User: My target is an actinomycete GNAT family N-acetyltransferase: MEHTVPLILTTRRLDITRFDSGDLDDRLAYQSREDVARYLYREPLSREACAAGIERAVATTTLEAEGDTLIFAIRVRGERRVVGEVVLTLSDRRASQLEIGWVFNPEDAGRGYATEAARAIAELAFSEYGAHRLFARLDTENERSVLLCRRLGFRREAHLVENDRRLSGAWGSEFVYAALEEDLIRDDAPWR
The starting minibinder is: MATYAVLDGAPLHMDSDGKLFDLDNPEERYAPEEKRVDGKLHLLLTNVKTGEQKLVPARPRERY

Structure prediction before any mutation:
């Protein structure tokens, strides 16, 4: 297949696609950073791991079996440059539960891109991927992701105290945020 | 949180190259390969040094 990545949807400022092999340098630019990986409970990724992740993302096109994962590349509209990714995972097929996650380049932070992208993908999860409930799991100290969940209209449904160790060996805690479709906050707010 | 798998009661973390390891035994690294067993996602973990393999349920527990 010639790898021209089809557009999945467009938001006010973003083009949302799948990844392709031409996105490796952009993906590496944020996934290799220690500050990006700080709350992901893994090391920053090598170039080889980023490339392998793109190959897996290209190969998976549906959410049919539990554990299936779709990764969406987020680009500034009209540009090829990837500024981040949003991830959907089928967590429970019979109960129609999907998990949403995101990783964004800090160089593009503070512009509302993560919120705009995550809202669009959350809507897609409900409208196109059969989600009944959408949830995110966050380290409690990840303030940016906490704020993002609140902007999307997610409820904090759990606080798991010291439930896992960060790479440093220190105990981390987890929030679970979740939403039903009617909980999502529409993006009518200006961010200029 | 679980990480990508639990092996013998230890949650595994992922290194920069996509290998999995236990914080309390970090010298042992495992190369994961996804497998489906009865429709459920598993990881076939191959010890990088010894080649020994173990099949464990996958846990999609990366946090964001």
């Amino acid at each position: 297949m010639e790898h021209t990545v089809p557009l999945i949807l467009t938001t006010r400022r973003l083009d949302i696609t799948r990844f392709d092999s031409g996105d490796l340098d952009d993906r590496l630019a944020y996934q290799s950073r220690e500050d990006v990986a700080r709350y992901l409970y893994r090391e920053p990724l090598s170039r080889e791991a980023c490339a392998a992740g793109i190959e897996r993302a290209v190969a998976t096109t549906t959410l049919e079996a539990e554990g299936d994962t779709l990764i969406f590349a987020i680009r500034v509209r009209g540009e090829r440059r990837v500024v981040g990714e949003v991830v959907l995972t089928l967590s429970d097929r019979r109960a129609s539960q999907l998990e949403i996650g995101w990783v964004f380049n800090p160089e593009d932070a503070g512009r509302g891109y993560a919120t705009e992208a995550a809202r669009a993908i959350a809507e897609l999860a409900f409208s196109e991927y059969g989600a009944h409930r959408l949830f995110a799991r966050l380290d409690t100290e990840n303030e940016r992701s906490v704020l993002l969940c609140r902007r999307l209209g997610f409820r904090r449904e759990a606080h798991l105290v010291e439930n896992d160790r960060r790479l440093s060996g220190a105990w981390g805690s987890e929030f679970v945020y979740a939403a039903l479709e009617e909980d999502l906050i529409r993006d009518d707010a200006p961010w200029r | 949180m679980a990480t990508y798998a639990v092996l013998d009661g230890a949650p595994l973390h992922m290194d920069s190259d996509g290998k999995l390891f236990d914080l309390d035994n970090p010298e042992e690294r495992y190369a994961p390969e996804e497998k489906r067993v009865d429709g459920k996602l598993h990881l076939l973990l191959t010890n990088v040094k010894t080649g020994e393999q173990k099949l464990v349920p996958a846990r999609p527990r990366e946090r964001y």
How does it sit?

Advisor: Binder residues 13–17 run along target residues 42–46 and L167, while binder R36 and K40 pair with acidic target D68 and E66. The binder's tail ends with Y64 against target G101, W102 and V103. Structures and binding outcomes here are all computed predictions, not measurements.

User: Binder L23 rests on target R165 and L167; R63 contacts target Y41, R137, L138 and E174. Would L23Q+R63K be a gain or a loss for binding?

Advisor: A predicted loss. Q23 hydrogen-bonds to the target backbone, and K63 adds a salt bridge to target D164 but leaves R137 and L138. The new polar contacts may not repay the lost packing.

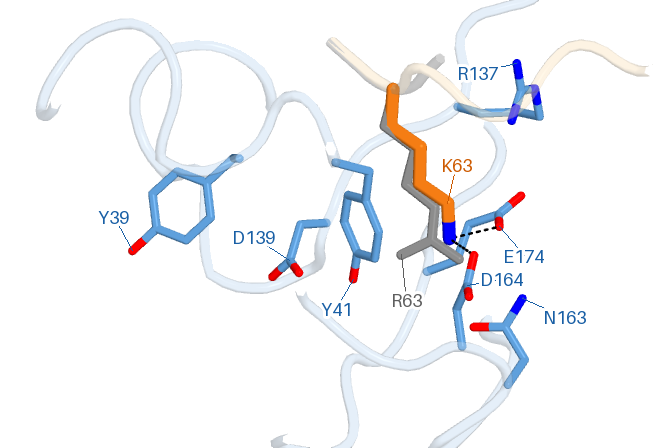
R63K near target Y41, D164 and E174, with the old side chain gray, the new one orange and target residues blue. Only one of the repeated predictions is pictured each time, with dashes for its possible hydrogen bonds; a bond that most other predictions lack is treated as absent in the text.

User: D15 lies against target E43, and D24 pairs with target R165. How does D15I+D24R affect the bound state?

Advisor: It is strongly destabilised in the prediction, with no reliable placement. Facing R165 with another positive charge is a plausible cause, though D15I may contribute.

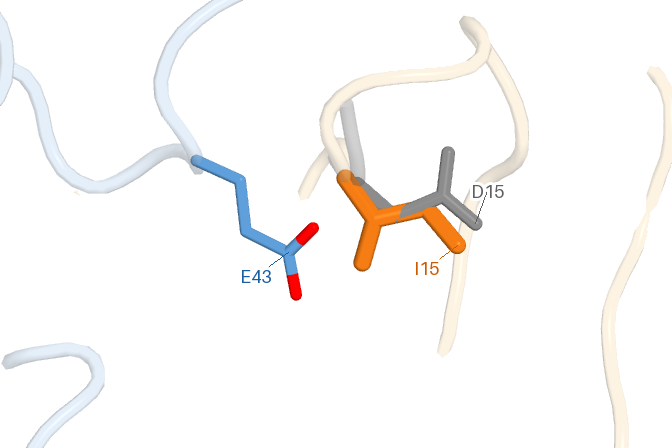
D15I beside target E43, overlaid on the earlier design's pose.

User: T3 grazes target D164, H13 contacts target L167 and the R165 backbone, and E62 pairs with target R42. Does T3G+H13P+E62R bind better or worse than the running best?

Advisor: Worse, as modelled. G3 has no stable contact, R62 switches to target D164, and P13 loses the hydrogen bond to R165. Proline also suits strands poorly, which may matter.

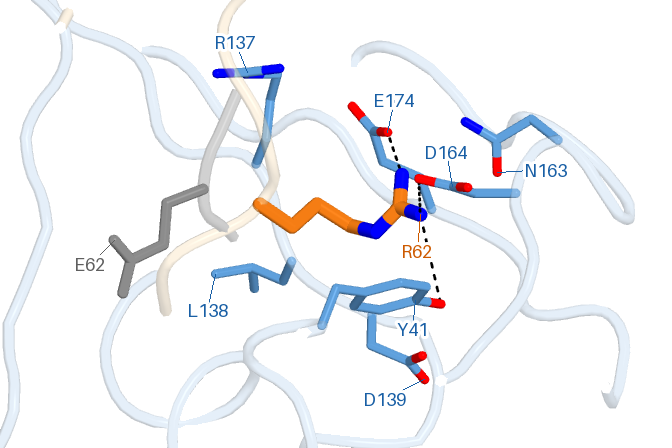
E62R near target R137 and D164.

User: S16 touches target L45 and bonds through its backbone to E43 and S46; T3 still skims target D164. Should I expect T3Y+S16A to leave binding intact or change it?

Advisor: Expect a change for the better, making this the running best. A16 keeps the backbone bonds, so the serine hydroxyl seems dispensable. Y3 finds no consistent partner here, and the contacts don't explain the gain.

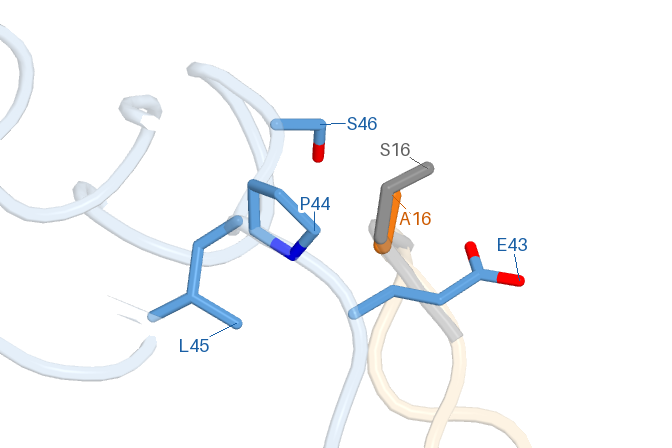
S16A beside target E43, L45 and S46.

User: P11 brushes target D164, L23 covers target R165 and L167, and Y64 sits against target residues 101–103. Is P11E+L23G+Y64Q a gain or a loss?

Advisor: A large predicted loss, leaving the pose uncertain. Removing both the leucine side chain and the aromatic ring probably costs too much packing.

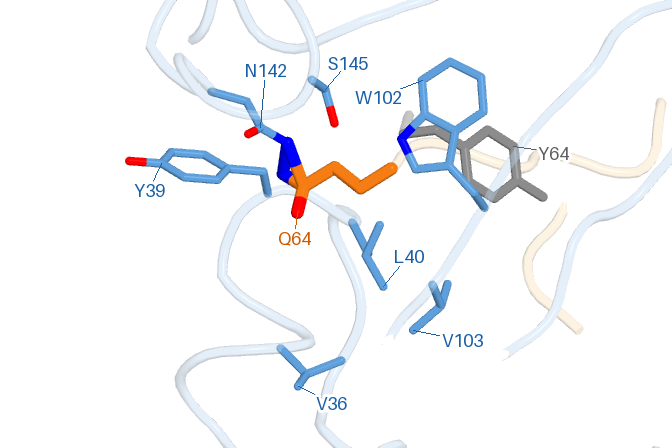
Y64Q near target W102, V103, N142 and S145.

User: H13 bonds to the target's R165 backbone, and E62 contacts target R42 and R137. What does H13R+E62R do to the bound state?

Advisor: It is essentially unaltered in the model, so neither mutation is kept. R13 adds a salt bridge to target D164, while R62 loses the one to R42. The effects may cancel.

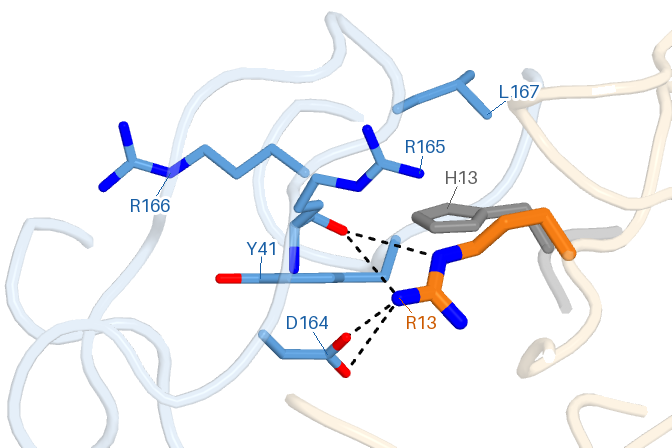
H13R near target D164, R165 and L167.

User: A16 holds target E43 and S46 by its backbone. Y64, besides its ring contacts, hydrogen-bonds to target N142 and S145. Is A16F+Y64F better or worse?

Advisor: Worse, by prediction. F16 adds packing against E43 and S46. F64 keeps the ring contacts but loses the bonds to N142 and S145, suggesting the tyrosine hydroxyl matters, though A16F could share the blame.

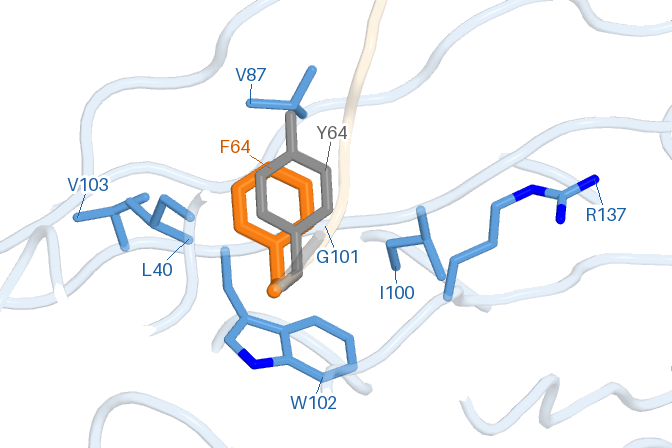
Y64F near target G101, W102 and V103.

User: Y3 and P32 have no regular partners, while H13 contacts target R165 and L167. Does Y3F+H13A+P32V preserve binding or change it?

Advisor: It changes it, much for the worse in the prediction. F3 reaches target G67 and V32 stays unengaged. A13 loses the R165 bond and hardly reaches L167, the likeliest cost.

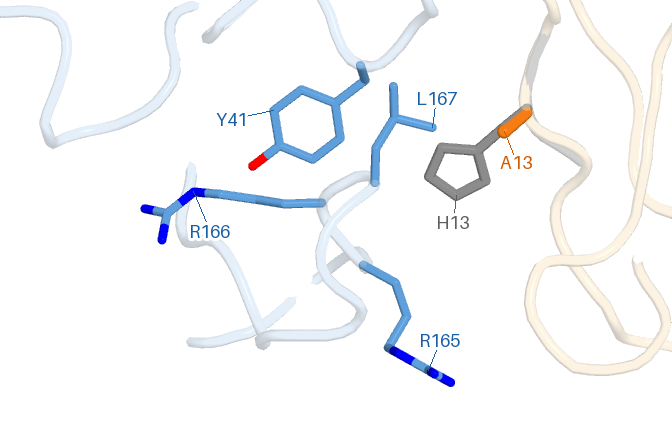
H13A near target R165 and L167.

User: D15 only skims target E43 and L45, and Y3 has no fixed contact. Would Y3H+D15E be a gain or a loss?

Advisor: A heavy computed loss, with no dependable pose. Such light contacts don't explain it. Both trials replacing D15 fare badly, so it might support the binder's own turn.

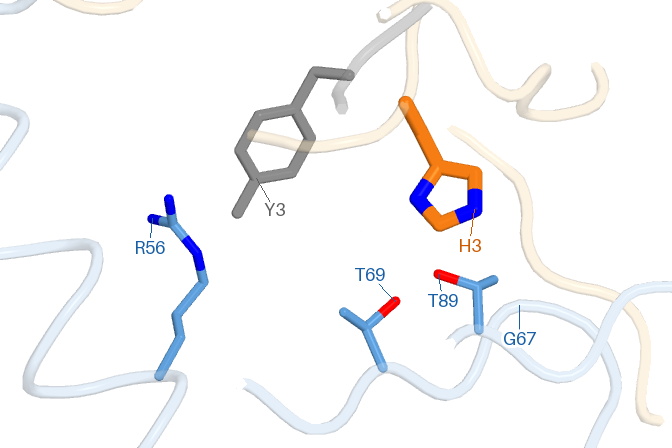
Y3H near target R56, G67 and T69.

User: H13 touches target R165 and L167; R36 and K40 pair with target D68 and E66. How does the bound state respond to H13D+R36T+K40F?

Advisor: It is predicted to be greatly destabilised, with no clear docking. Removing both salt bridges and placing an acid near target D164 probably mismatches these acidic patches.

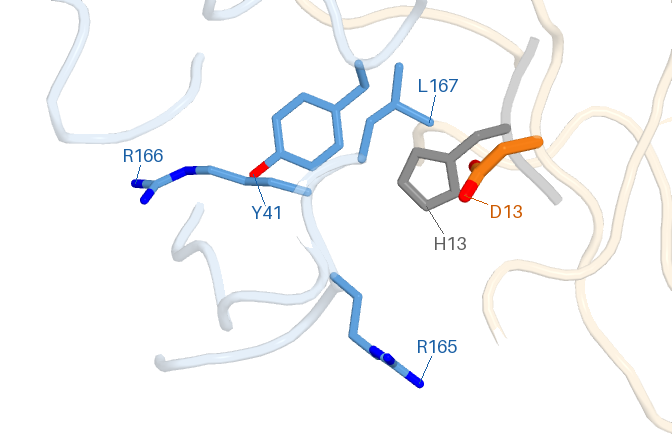
H13D near target Y41, R165 and L167.

User: L23 leans on target R165 and L167, and P60 grazes target E99 and R137. Is L23K+P60Q better or worse than the running best?

Advisor: Far worse, as computed, and the binder cannot be placed reliably. Lysine may be repelled by the target's R165 and R166, although P60Q could also unsettle the tail.

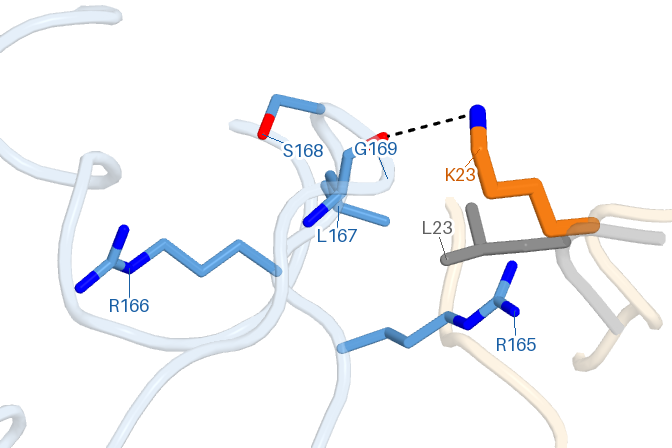
L23K near target R165, R166 and L167.

User: M14 and E62 both contact target R42, and R36 engages target A65, E66 and D68. Should M14F+R36Y+E62W leave binding intact?

Advisor: No, expect it to worsen sharply. F14 loses the R42 packing, Y36 has no lasting contact, and W62 moves to target T89 and E99. The rings apparently cannot replace the lost salt bridges.

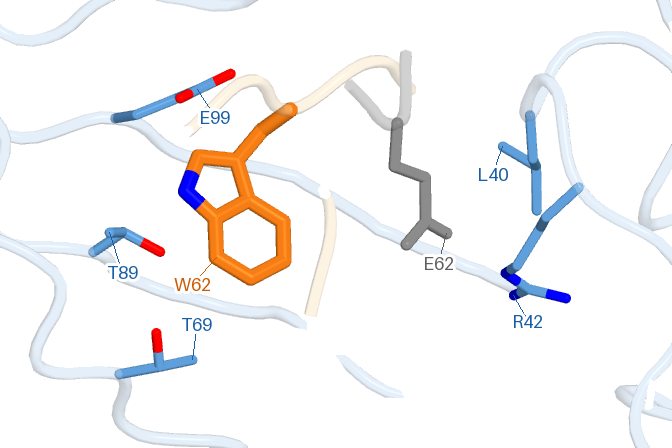
E62W near target R42, T89 and E99.

User: Y3 lacks a steady partner, and P60 lightly meets target E99 and R137. Is Y3F+P60R a gain or a loss?

Advisor: Neither, in the prediction, and the running best stays. F3 touches target G67 and R60 only brushes R137. This tolerance suggests Y3F was not the main problem alongside H13A+P32V.

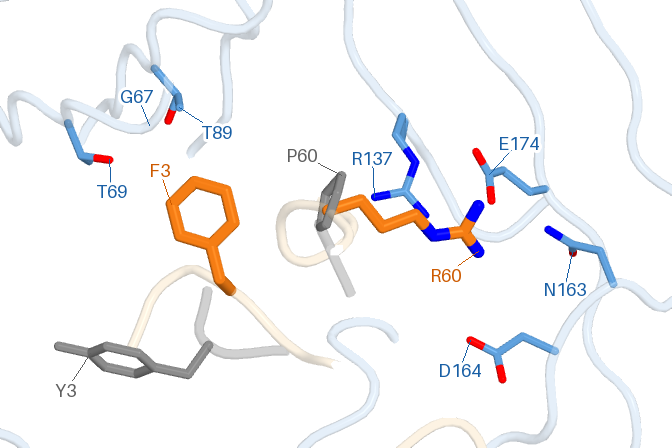
P60R and Y3F near target G67, T89 and R137.

User: H13 contacts target R165 and L167, R36 contacts target A65, E66 and D68, and R59 has no stable partner. How does H13R+R36K+R59D affect the bound state?

Advisor: It is stabilised in the model and becomes the running best. R13 adds the salt bridge to target D164, K36 keeps the one to D68, and D59 pairs with target R137 despite nearby E99. Better charge matching is plausible, but no single mutation can be credited.

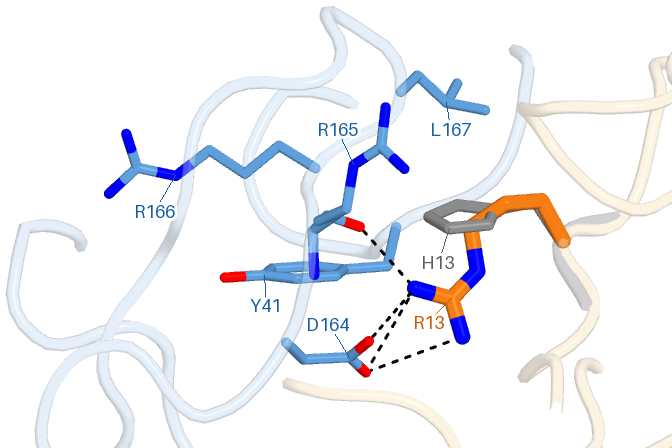
H13R beside target Y41, D164 and R165.

User: P11 is now clear of the target, and E62 contacts target L40 and R42. Does P11H+E62R bind better or worse?

Advisor: Better, by prediction, and both mutations carry forward. H11 makes no steady contact, while R62 rests against target T89 and hydrogen-bonds to it. E62R appeared earlier in losing and neutral trials, so its value may depend on its surroundings, or H11 may help indirectly.

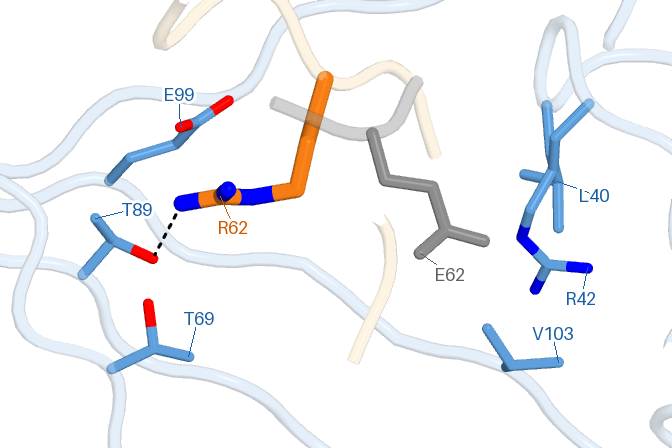
E62R near target L40, R42 and T89.

User: Y4 touches target Y41 and bonds to the L40 backbone; L23 still lies on target R165 and L167. Will Y4F+L23F leave binding intact or change it?

Advisor: Expect a change for the worse. F4 keeps Y41 but lacks the hydroxyl to bond with L40. F23 adds contact with target R166, yet may fit less well than leucine.

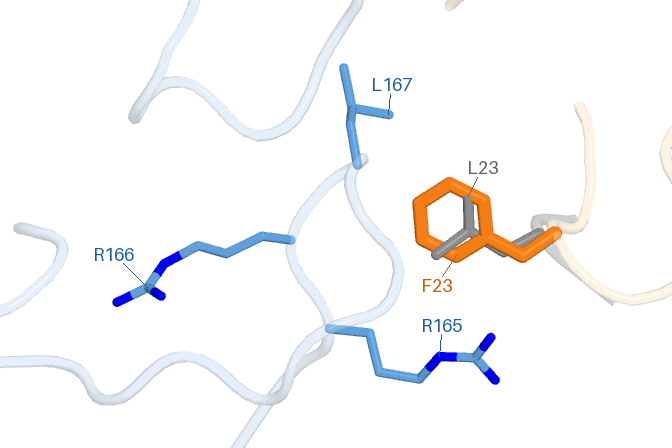
L23F beside target R165, R166 and L167.

User: A5 has no regular contact, while M14 lies against target R42 and pairs backbones with E43. Is A5I+M14V a gain or a loss?

Advisor: A predicted loss. I5 stays unengaged, and V14 keeps the backbone bond but loses R42, as phenylalanine did. Methionine's flexible chain may fit best. Binder M1 and Y3 also lose their present contacts with target T69 and R56.

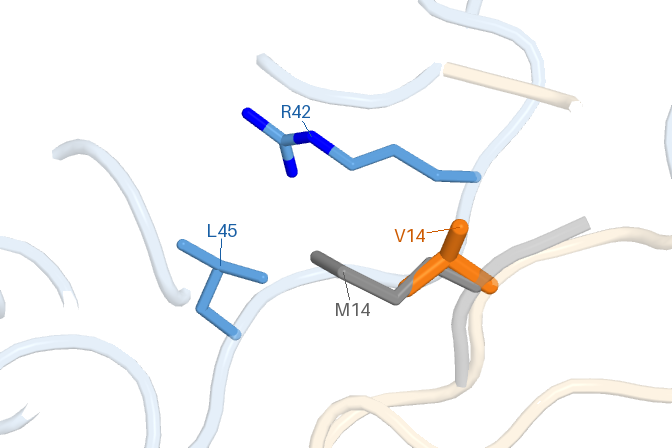
M14V near target R42 and L45.

User: Which design is best overall?

Advisor: The one carrying T3Y+P11H+H13R+S16A+R36K+R59D+E62R, predicted to bind far better than the start, with a confidently modelled interface: MAYYAVLDGAHLRMDADGKLFDLDNPEERYAPEEKKVDGKLHLLLTNVKTGEQKLVPADPRRRY

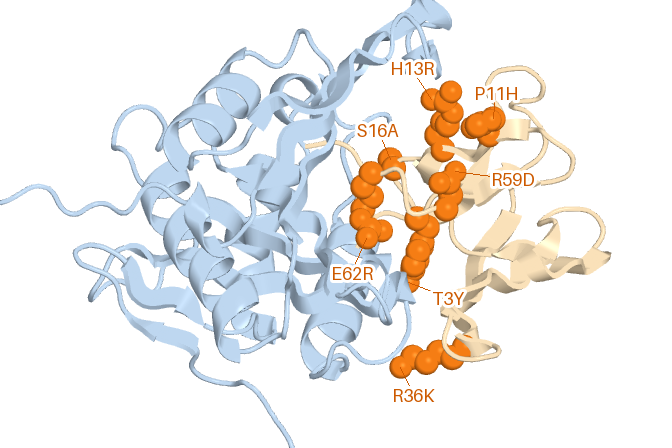
The final complex, with the target pale blue, the binder pale orange and side chains that differ from the start as orange spheres.

User: So what does this target want from a binder?

Advisor: The predictions favor complementary charges around well-fitted packing, though mutations always came in groups, so individual preferences are inferred. On the binder, they favor positive R13 and R63 by target D164 and E174, positive residues at 36 and 40 by target D68 and E66, and negative D24 by target R165.

For packing, they favor M14 on target R42 and L23 on target L167. Tyrosines at binder positions 4 and 64 supply both ring contacts and hydrogen bonds. Alanine suffices at 16, where the backbone does the bonding, and R62 suits target T89 in this setting.

They disfavor replacing binder D15 or L23, putting alanine, proline or aspartate at 13, stripping the charges facing the target's acidic patch, and aiming positive side chains at target R165.